# Mutating a minibinder against a Hymenobacter SnoaL-like protein

The target is a SnoaL-like domain-containing protein from Hymenobacter.

Target sequence: MPSLLCAACFQIREPEPADAVSDWITPTQIDILLTNFTTAVQRPNVTNYERCFSGAGYRFVPDPTAAGTAASLFANWSVSEERDYFNSLRRRTAPSAQNQLIFTDRRDQFFTADSAEVSALYQLRVVQQDTAFRPALLAGNIRLLVRRRNNEWKIAGWRDQRTSASASWTDLKKYFITR

Starting binder: SEREELERQIREYRRLLEELRRKAKARAGGDIDDEDAILAALDSDEFWQFWDATYQLQRARKKLAALQ

Computed backbone of the complex, before any changes:
């Protein structure tokens, strides 16, 4: 058993890649899926972010006000777009910086044992270097369609709704997908 | 009555889901039974309609069962 100093020295002496996947826990429960999602957003970790979503059937439904004249951008927004915008955000985030994501007023509504809607209010603080994107705090109502297959929960749908004067997650996606 | 309204809502949402499934199957060439494949054939507005109709149908069925 190494001492506490030895364990800390070992981690300090080796560079730790920003995308290391030590945070992933097999999402056998909805709580675990949401923890994986929150952690992936905060690191930010593109691999783990993408892992949260189901495959070809996944869709994002934007806040219509934030989408605005760019509504066609979101017409078929799937996992590829989730990866691409989030990778763009990650590339513009300093190696040791982390976002902060908080959910409040969470409610889960099961349709079957293997499908549910999770709704919550969210606040997301982004720490990224592109000064043309001005909002640092994003807020809104998130609704997630979640489904279990092969004993793993995944996000199959995401509806964003703006709830305040703050920008929403749709604004973040709209900006970073084009970068 | 509440029972009659719930039964009407159930019929309406079932009809919408059947229409969305039919539309998805036509776009995909007719042989999809998998819900992921159905959802992948829908655009974002249709996906939301499918999701909302599923939610409302389950909610109406739950309410109707509680009236017995």
């Amino acid at each position: 058993m190494p001492s506490l100093l030895c364990a800390a020295c070992f981690q300090i002496r080796e560079p730790e890649p920003a995308d290391a996947v030590s945070d992933w826990i097999t999402p056998t429960q909805i709580d675990i899926l949401l923890t994986n999602f929150t952690t992936a957003v905060q690191r930010p970790n593109v691999t783990n972010y993408e892992r949260c979503f189901s495959g070809a059937g996944y869709r994002f439904v934007p806040d219509p006000t934030a989408a605005g004249t760019a509504a066609s951008l979101f017409a078929n927004w799937s996992v590829s777009e989730e990866r691409d915008y989030f990778n763009s955000l990650r590339r513009r985030t300093a190696p040791s910086a982390q976002n902060q994501l908080i959910f409040t007023d969470r409610r889960d509504q099961f349709f079957t044992a293997d499908s549910a809607e999770v709704s919550a209010l969210y606040q997301l603080r982004v720490v990224q270097q592109d000064t043309a994107f001005r909002p640092a705090l994003l807020a809104g109502n998130i609704r997630l369609l979640v489904r279990r297959r092969n004993n793993e929960w995944k996000i199959a749908g995401w509806r964003d709704q703006r709830t305040s004067a703050s920008a929403s997650w749709t604004d973040l996606k709209k900006y970073f997908i084009t970068r | 009555s509440e029972r009659e309204e719930l039964e009407r809502q159930i019929r309406e949402y079932r009809r919408l889901l059947e229409e969305l499934r039919r539309k998805a199957k036509a776009r995909a060439g007719g042989d999809i039974d998998d819900e992921d494949a159905i959802l992948a054939a829908l655009d974002s507005d249709e996906f939301w309609q499918f999701w909302d109709a599923t939610y409302q149908l389950q909610r109406a069925r739950k309410k109707l069962a509680a009236l017995q």

All structures and binding changes described here are computed predictions, not measurements.

## Helix 3 and the adjoining loops

The first design carries D34F/F47W, and computed binding goes down sharply. In the starting binder, loop residue D34 forms a salt bridge with target R149, while F47 on helix 3 rests against target R59 and G157. The mutant cannot be placed reliably on the target. Either the lost charge or the larger ring could be responsible.

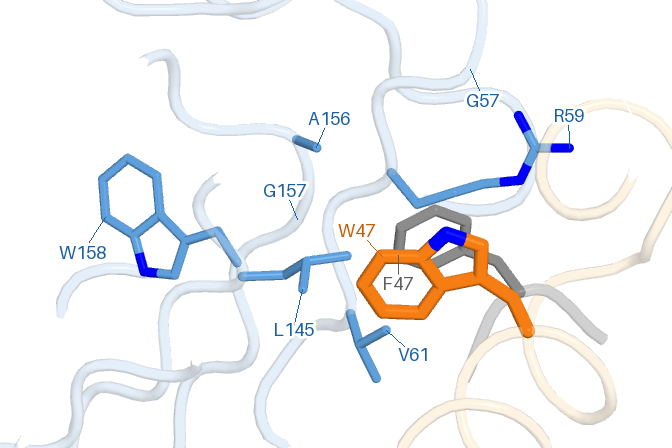
F47W near target G57, R59 and A156, with the old side chain gray, the new one orange and target residues blue. The close-ups each come from a single predicted structure, whose polar contacts are dashed; the text follows the consensus of the predictions, so the two can differ.

With F47H/Q58H, predicted binding is stronger, and this design becomes the current lead. H47 keeps the contact with target R59 and adds hydrogen bonds to the backbone of target G57 and A156, which a phenyl ring cannot make. Farther along helix 3, Q58 only grazes target F111, whereas H58 lies against target Q109 and F111 and hydrogen-bonds to the F110 backbone. Either histidine, or both, may supply the gain.

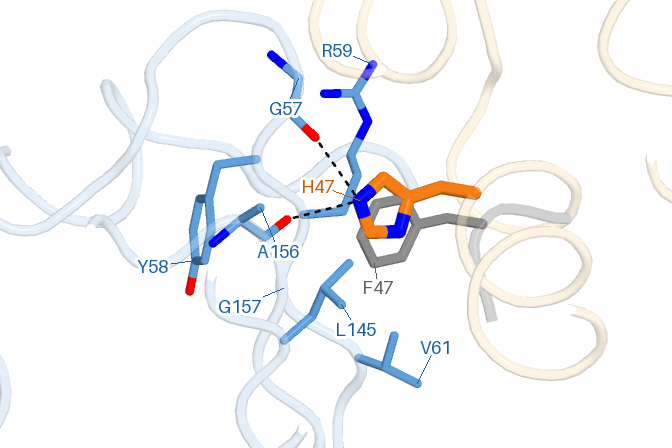
F47H among target G57, R59 and A156.

Adding A40L/L42P makes the binder much less likely to bind, by the model. In the current lead, A40 on helix 2 touches target A56, and the backbone of loop residue L42 hydrogen-bonds to target R59. No dependable complex emerges for the mutant. Leucine may crowd a close approach, and proline may distort the loop.

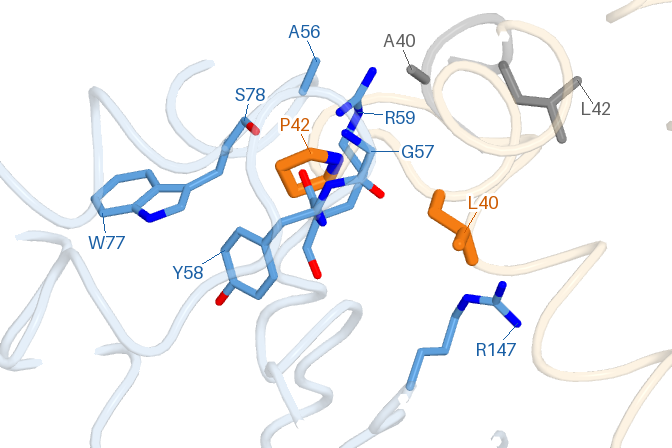
A40L/L42P laid onto the earlier design's pose, beside target A56 and R59.

E12Y/A37E/W48K is computed to be strongly favorable, and all three mutations join the current lead. Position 12 on helix 1 and position 37 on helix 2 have no persistent target contact before or after. On helix 3, W48 lies against target R143 and R159; K48 keeps the R159 contact and adds a backbone hydrogen bond to it. Binder D52 also gains a salt bridge to target R159, and binder H58 a hydrogen bond to target Q109. Removing the bulky indole may let the helix settle, though no single mutation can take the credit.

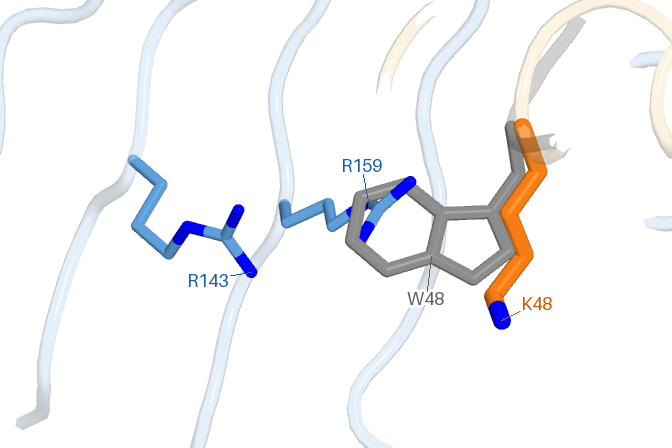
W48K next to target R143 and R159.

Predicted binding is far weaker with H47Q/Y55E. The current lead uses H47 to bond to the target backbone and Y55, also on helix 3, to cover target F111 and E117. The mutant has no trustworthy placement. Glutamine may not reproduce the ring's geometry, and a glutamate at 55 could be repelled by target E117.

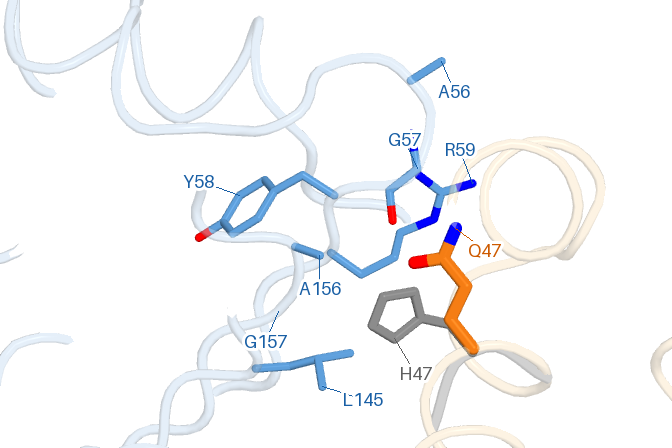
H47Q superimposed on the earlier design's pose, with target G57, R59 and A156.

## Helix 2 and the face of helix 3

The single mutation D36E sends computed binding steeply down. D36 on helix 2 forms salt bridges with both target R147 and R149, and with glutamate there the model finds no convincing arrangement. Since the charge is unchanged, the likely issue is reach: one extra methylene may put the carboxylate out of register with the arginines.

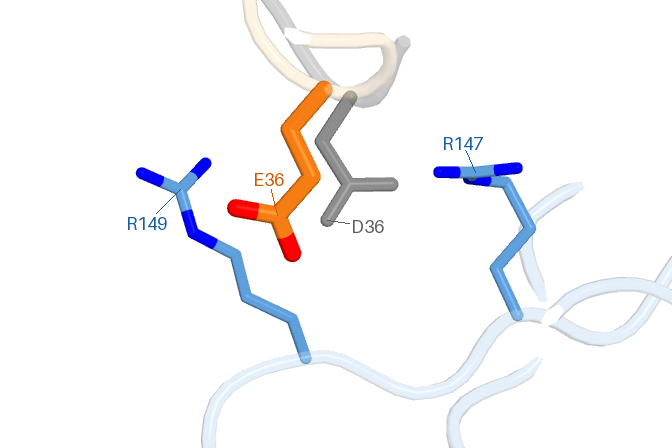
D36E laid onto the earlier design's pose, near target R147 and R149.

D36Q/S44Q/T54M is computed to be highly unfavorable. The binder docks differently, and Q36 has no stable partner in place of the two salt bridges. On helix 3, position 44 leaves target N76 and just brushes target T69, while position 54 moves from target F111 to T178 and R179. Neutralizing D36 may release the original pose, but the other mutations could contribute.

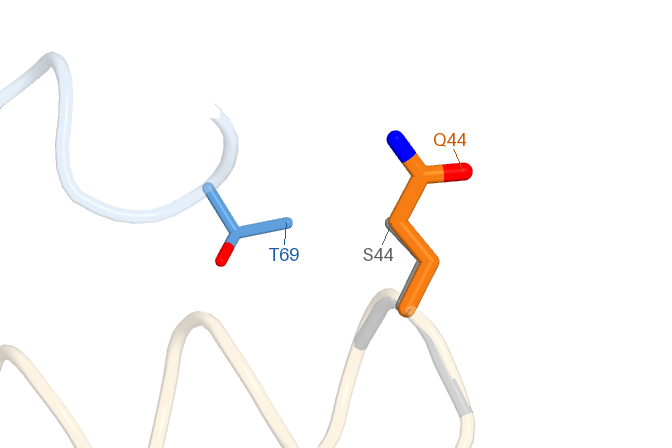
S44Q near target T69, with the old binder laid onto the new pose.

K48Q/D52E/Y55W leaves predicted binding about the same, so the current lead stays. Q48 touches target V61 instead of R159, E52 loses the aspartate's salt bridge to target R159, and W55 keeps target F111 but not E117. Those lost contacts appear dispensable in this combination, unless gains and losses cancel.

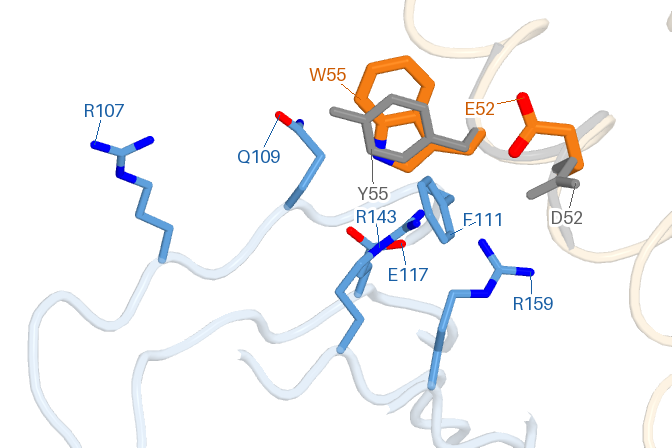
Y55W and D52E with target F111, E117, R143 and R159.

With E35Q alone, the design is far less likely to bind, by the model. E35 on helix 2 lies along target R147 and forms a salt bridge with it, whereas the mutant yields no reliable complex. Glutamine is nearly the same size, which points to the negative charge as the important feature.

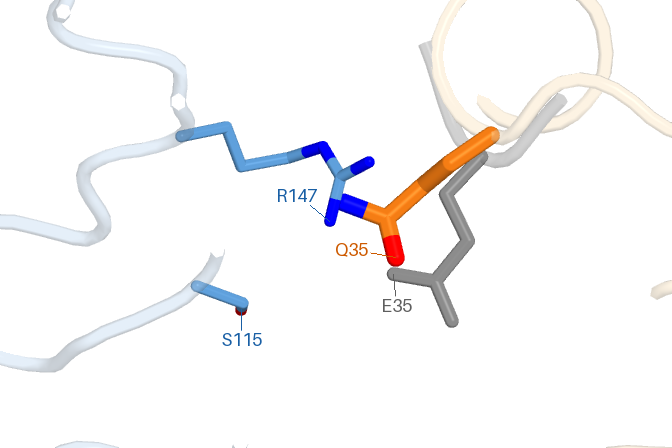
E35Q overlaid on the earlier design's pose, beside target S115 and R147.

Next comes R22A/D43N/Y55K, for which computed binding drops a long way. In the current lead, R22 on helix 1 has no lasting target contact, loop residue D43 skims target R59 and N76, and Y55 covers target F111 and E117. The mutant's position is uncertain. A lysine might suit E117, but it could be unwelcome on this arginine-rich surface, as could the loss of an acid at 43.

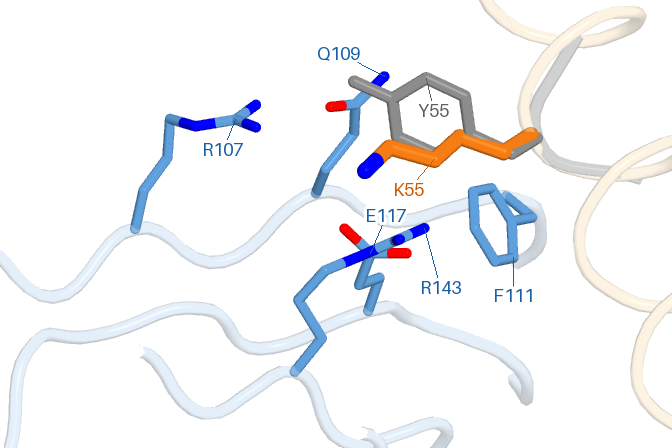
Y55K placed on the earlier design's pose, among target R107, F111, E117 and R143.

S44K/H47Y/H58R makes predicted binding much weaker. K44 gives up the serine's contacts with target N76 and only grazes target R59. Y47 still meets target R59 and bonds to the A156 backbone, but loses the bond to G57. R58 stays against target Q109 and F111, trading a hydrogen bond to Q109 for one to the F110 backbone. Binder D52 gains a salt bridge to target R143, but the lost bonds or added positive charge may outweigh it.

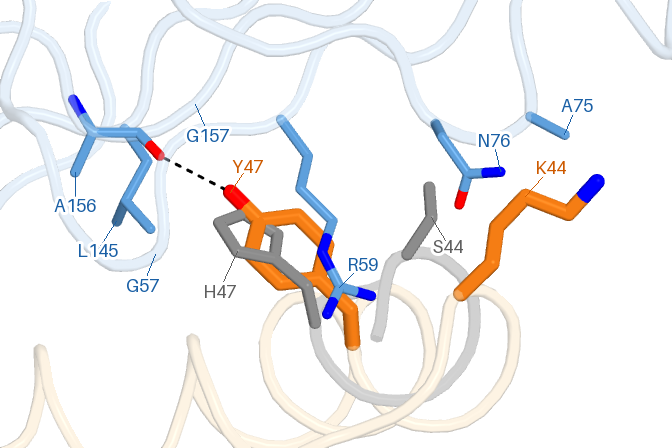
H47Y and S44K near target G57, R59, N76 and A156.

The pair E35N/K48D is computed to be very unfavorable. It replaces the side chains that meet target R147 and R159, and the binder no longer docks convincingly. Given E35Q, losing the charge at 35 could be enough, so little can be concluded about D48.

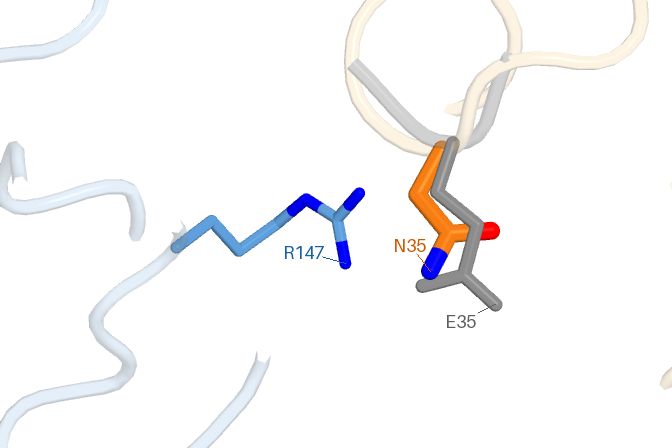
E35N laid onto the earlier design's pose, next to target R147.

Computed binding also falls heavily with D36K/D43K. No well-defined complex is predicted, but the old pose suggests repulsion: K36 would face target R147 and R149, the aspartate's salt-bridge partners, and K43 would sit near target R59.

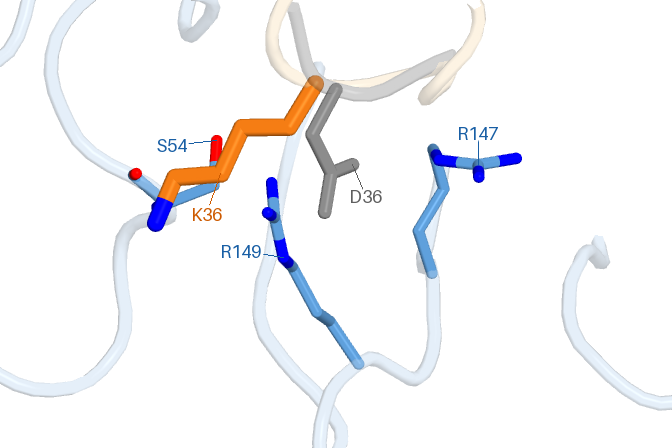
D36K superimposed on the earlier design's pose, with target R147 and R149.

E37I, on helix 2, gives much weaker predicted binding. Neither side chain holds a steady contact with the target, so the contacts do not explain the result. Glutamate may contribute longer-range attraction to the target's arginines, which raises the possibility that A37E was part of the earlier gain.

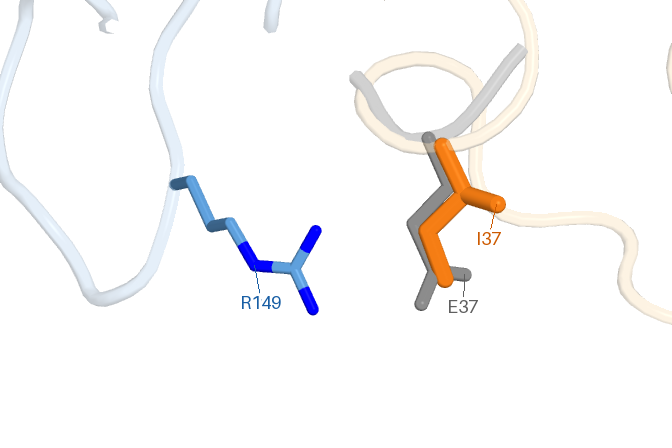
E37I shown with target R149.

H47F/K48W/H58Q restores three starting residues, and the design is much less likely to bind, by the model. F47, W48 and Q58 still touch target R59, R159 and F111 respectively, but the hydrogen bonds at all three positions disappear. Binder W51 also loses its packing against target E117, and binder D52 its salt bridge to target R159. The trio evidently matters as a group, though its members are not separated here.

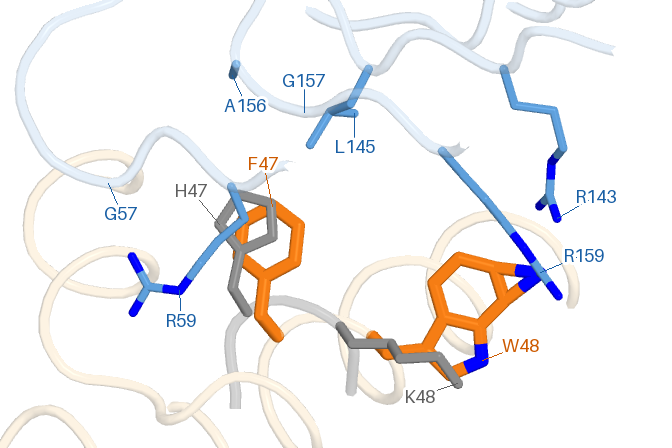
H47F and K48W among target G57, R59, R143 and R159.

For E35K/A40I, computed binding goes far down. In the current lead these helix 2 positions meet target R147 and A56, and the mutant finds no secure placement. Charge reversal at 35 fits the other losses there, while isoleucine may also be too large at 40.

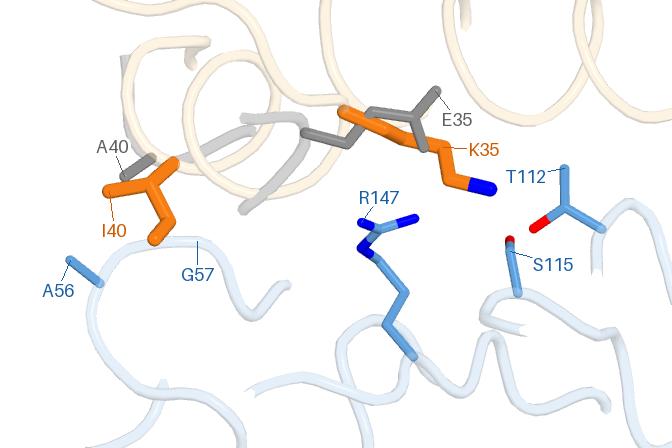
E35K/A40I overlaid on the earlier design's pose, near target A56 and R147.

With Y55V, predicted binding is stronger, and the mutation is kept. Valine retains the tyrosine's contact with target F111 and gives up target E117, while binder H58 loses its hydrogen bond to target Q109. These losses do not account for a gain. Perhaps a compact nonpolar side chain fits against F111 more easily than a large ring.

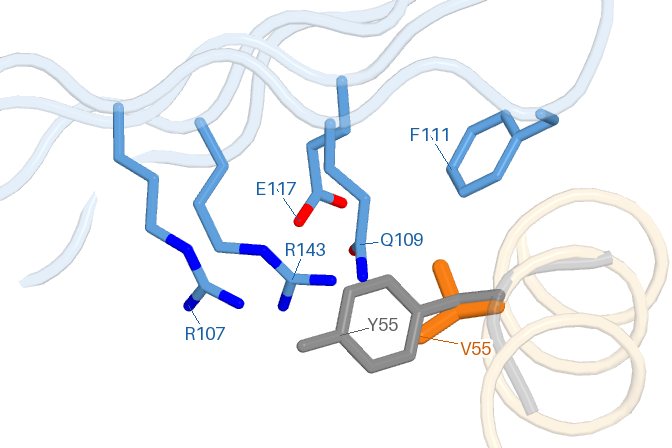
Y55V beside target Q109, F111 and E117.

## The interface as a whole

The best design overall carries E12Y/A37E/F47H/W48K/Y55V/Q58H. Its interface is modelled with confidence, and its predicted binding is far stronger than that of the starting binder.

Final sequence: SEREELERQIRYYRRLLEELRRKAKARAGGDIDDEDEILAALDSDEHKQFWDATVQLHRARKKLAALQ

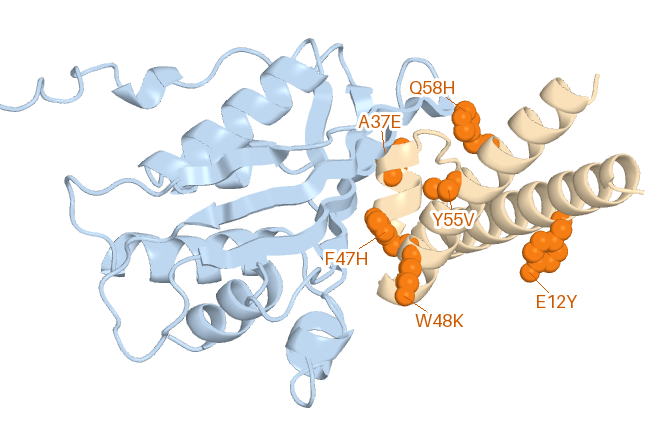
The final complex, with the target pale blue, the binder pale orange and side chains that differ from the start as orange spheres.

The predictions favor an acidic stretch at binder positions 34 to 37, near target R147 and R149. Single mutations support a negative charge at 35, aspartate over glutamate at 36, and glutamate over isoleucine at 37. Nearby, binder A40 fits against target A56, the L42 backbone bonds to target R59, and S44 bonds to target R59, A75 and N76.

On helix 3, they favor a histidine at 47 that reaches the backbone of target G57 and A156. Binder W51 lies against the target's strands and hydrogen-bonds to E117; it looks central but is never mutated. Binder T54, V55 and H58 gather around target F111, with valine preferred to tyrosine at 55. Binder K48 and D52 engage target R159 but seem more replaceable.

The changes to avoid, by the model, are neutralizing or reversing the acids of helix 2 and lengthening D36. Bulk at 40, proline at 42, longer side chains at 44, replacements for H47 and charge at 55 are also suspect, although each appears only alongside other mutations.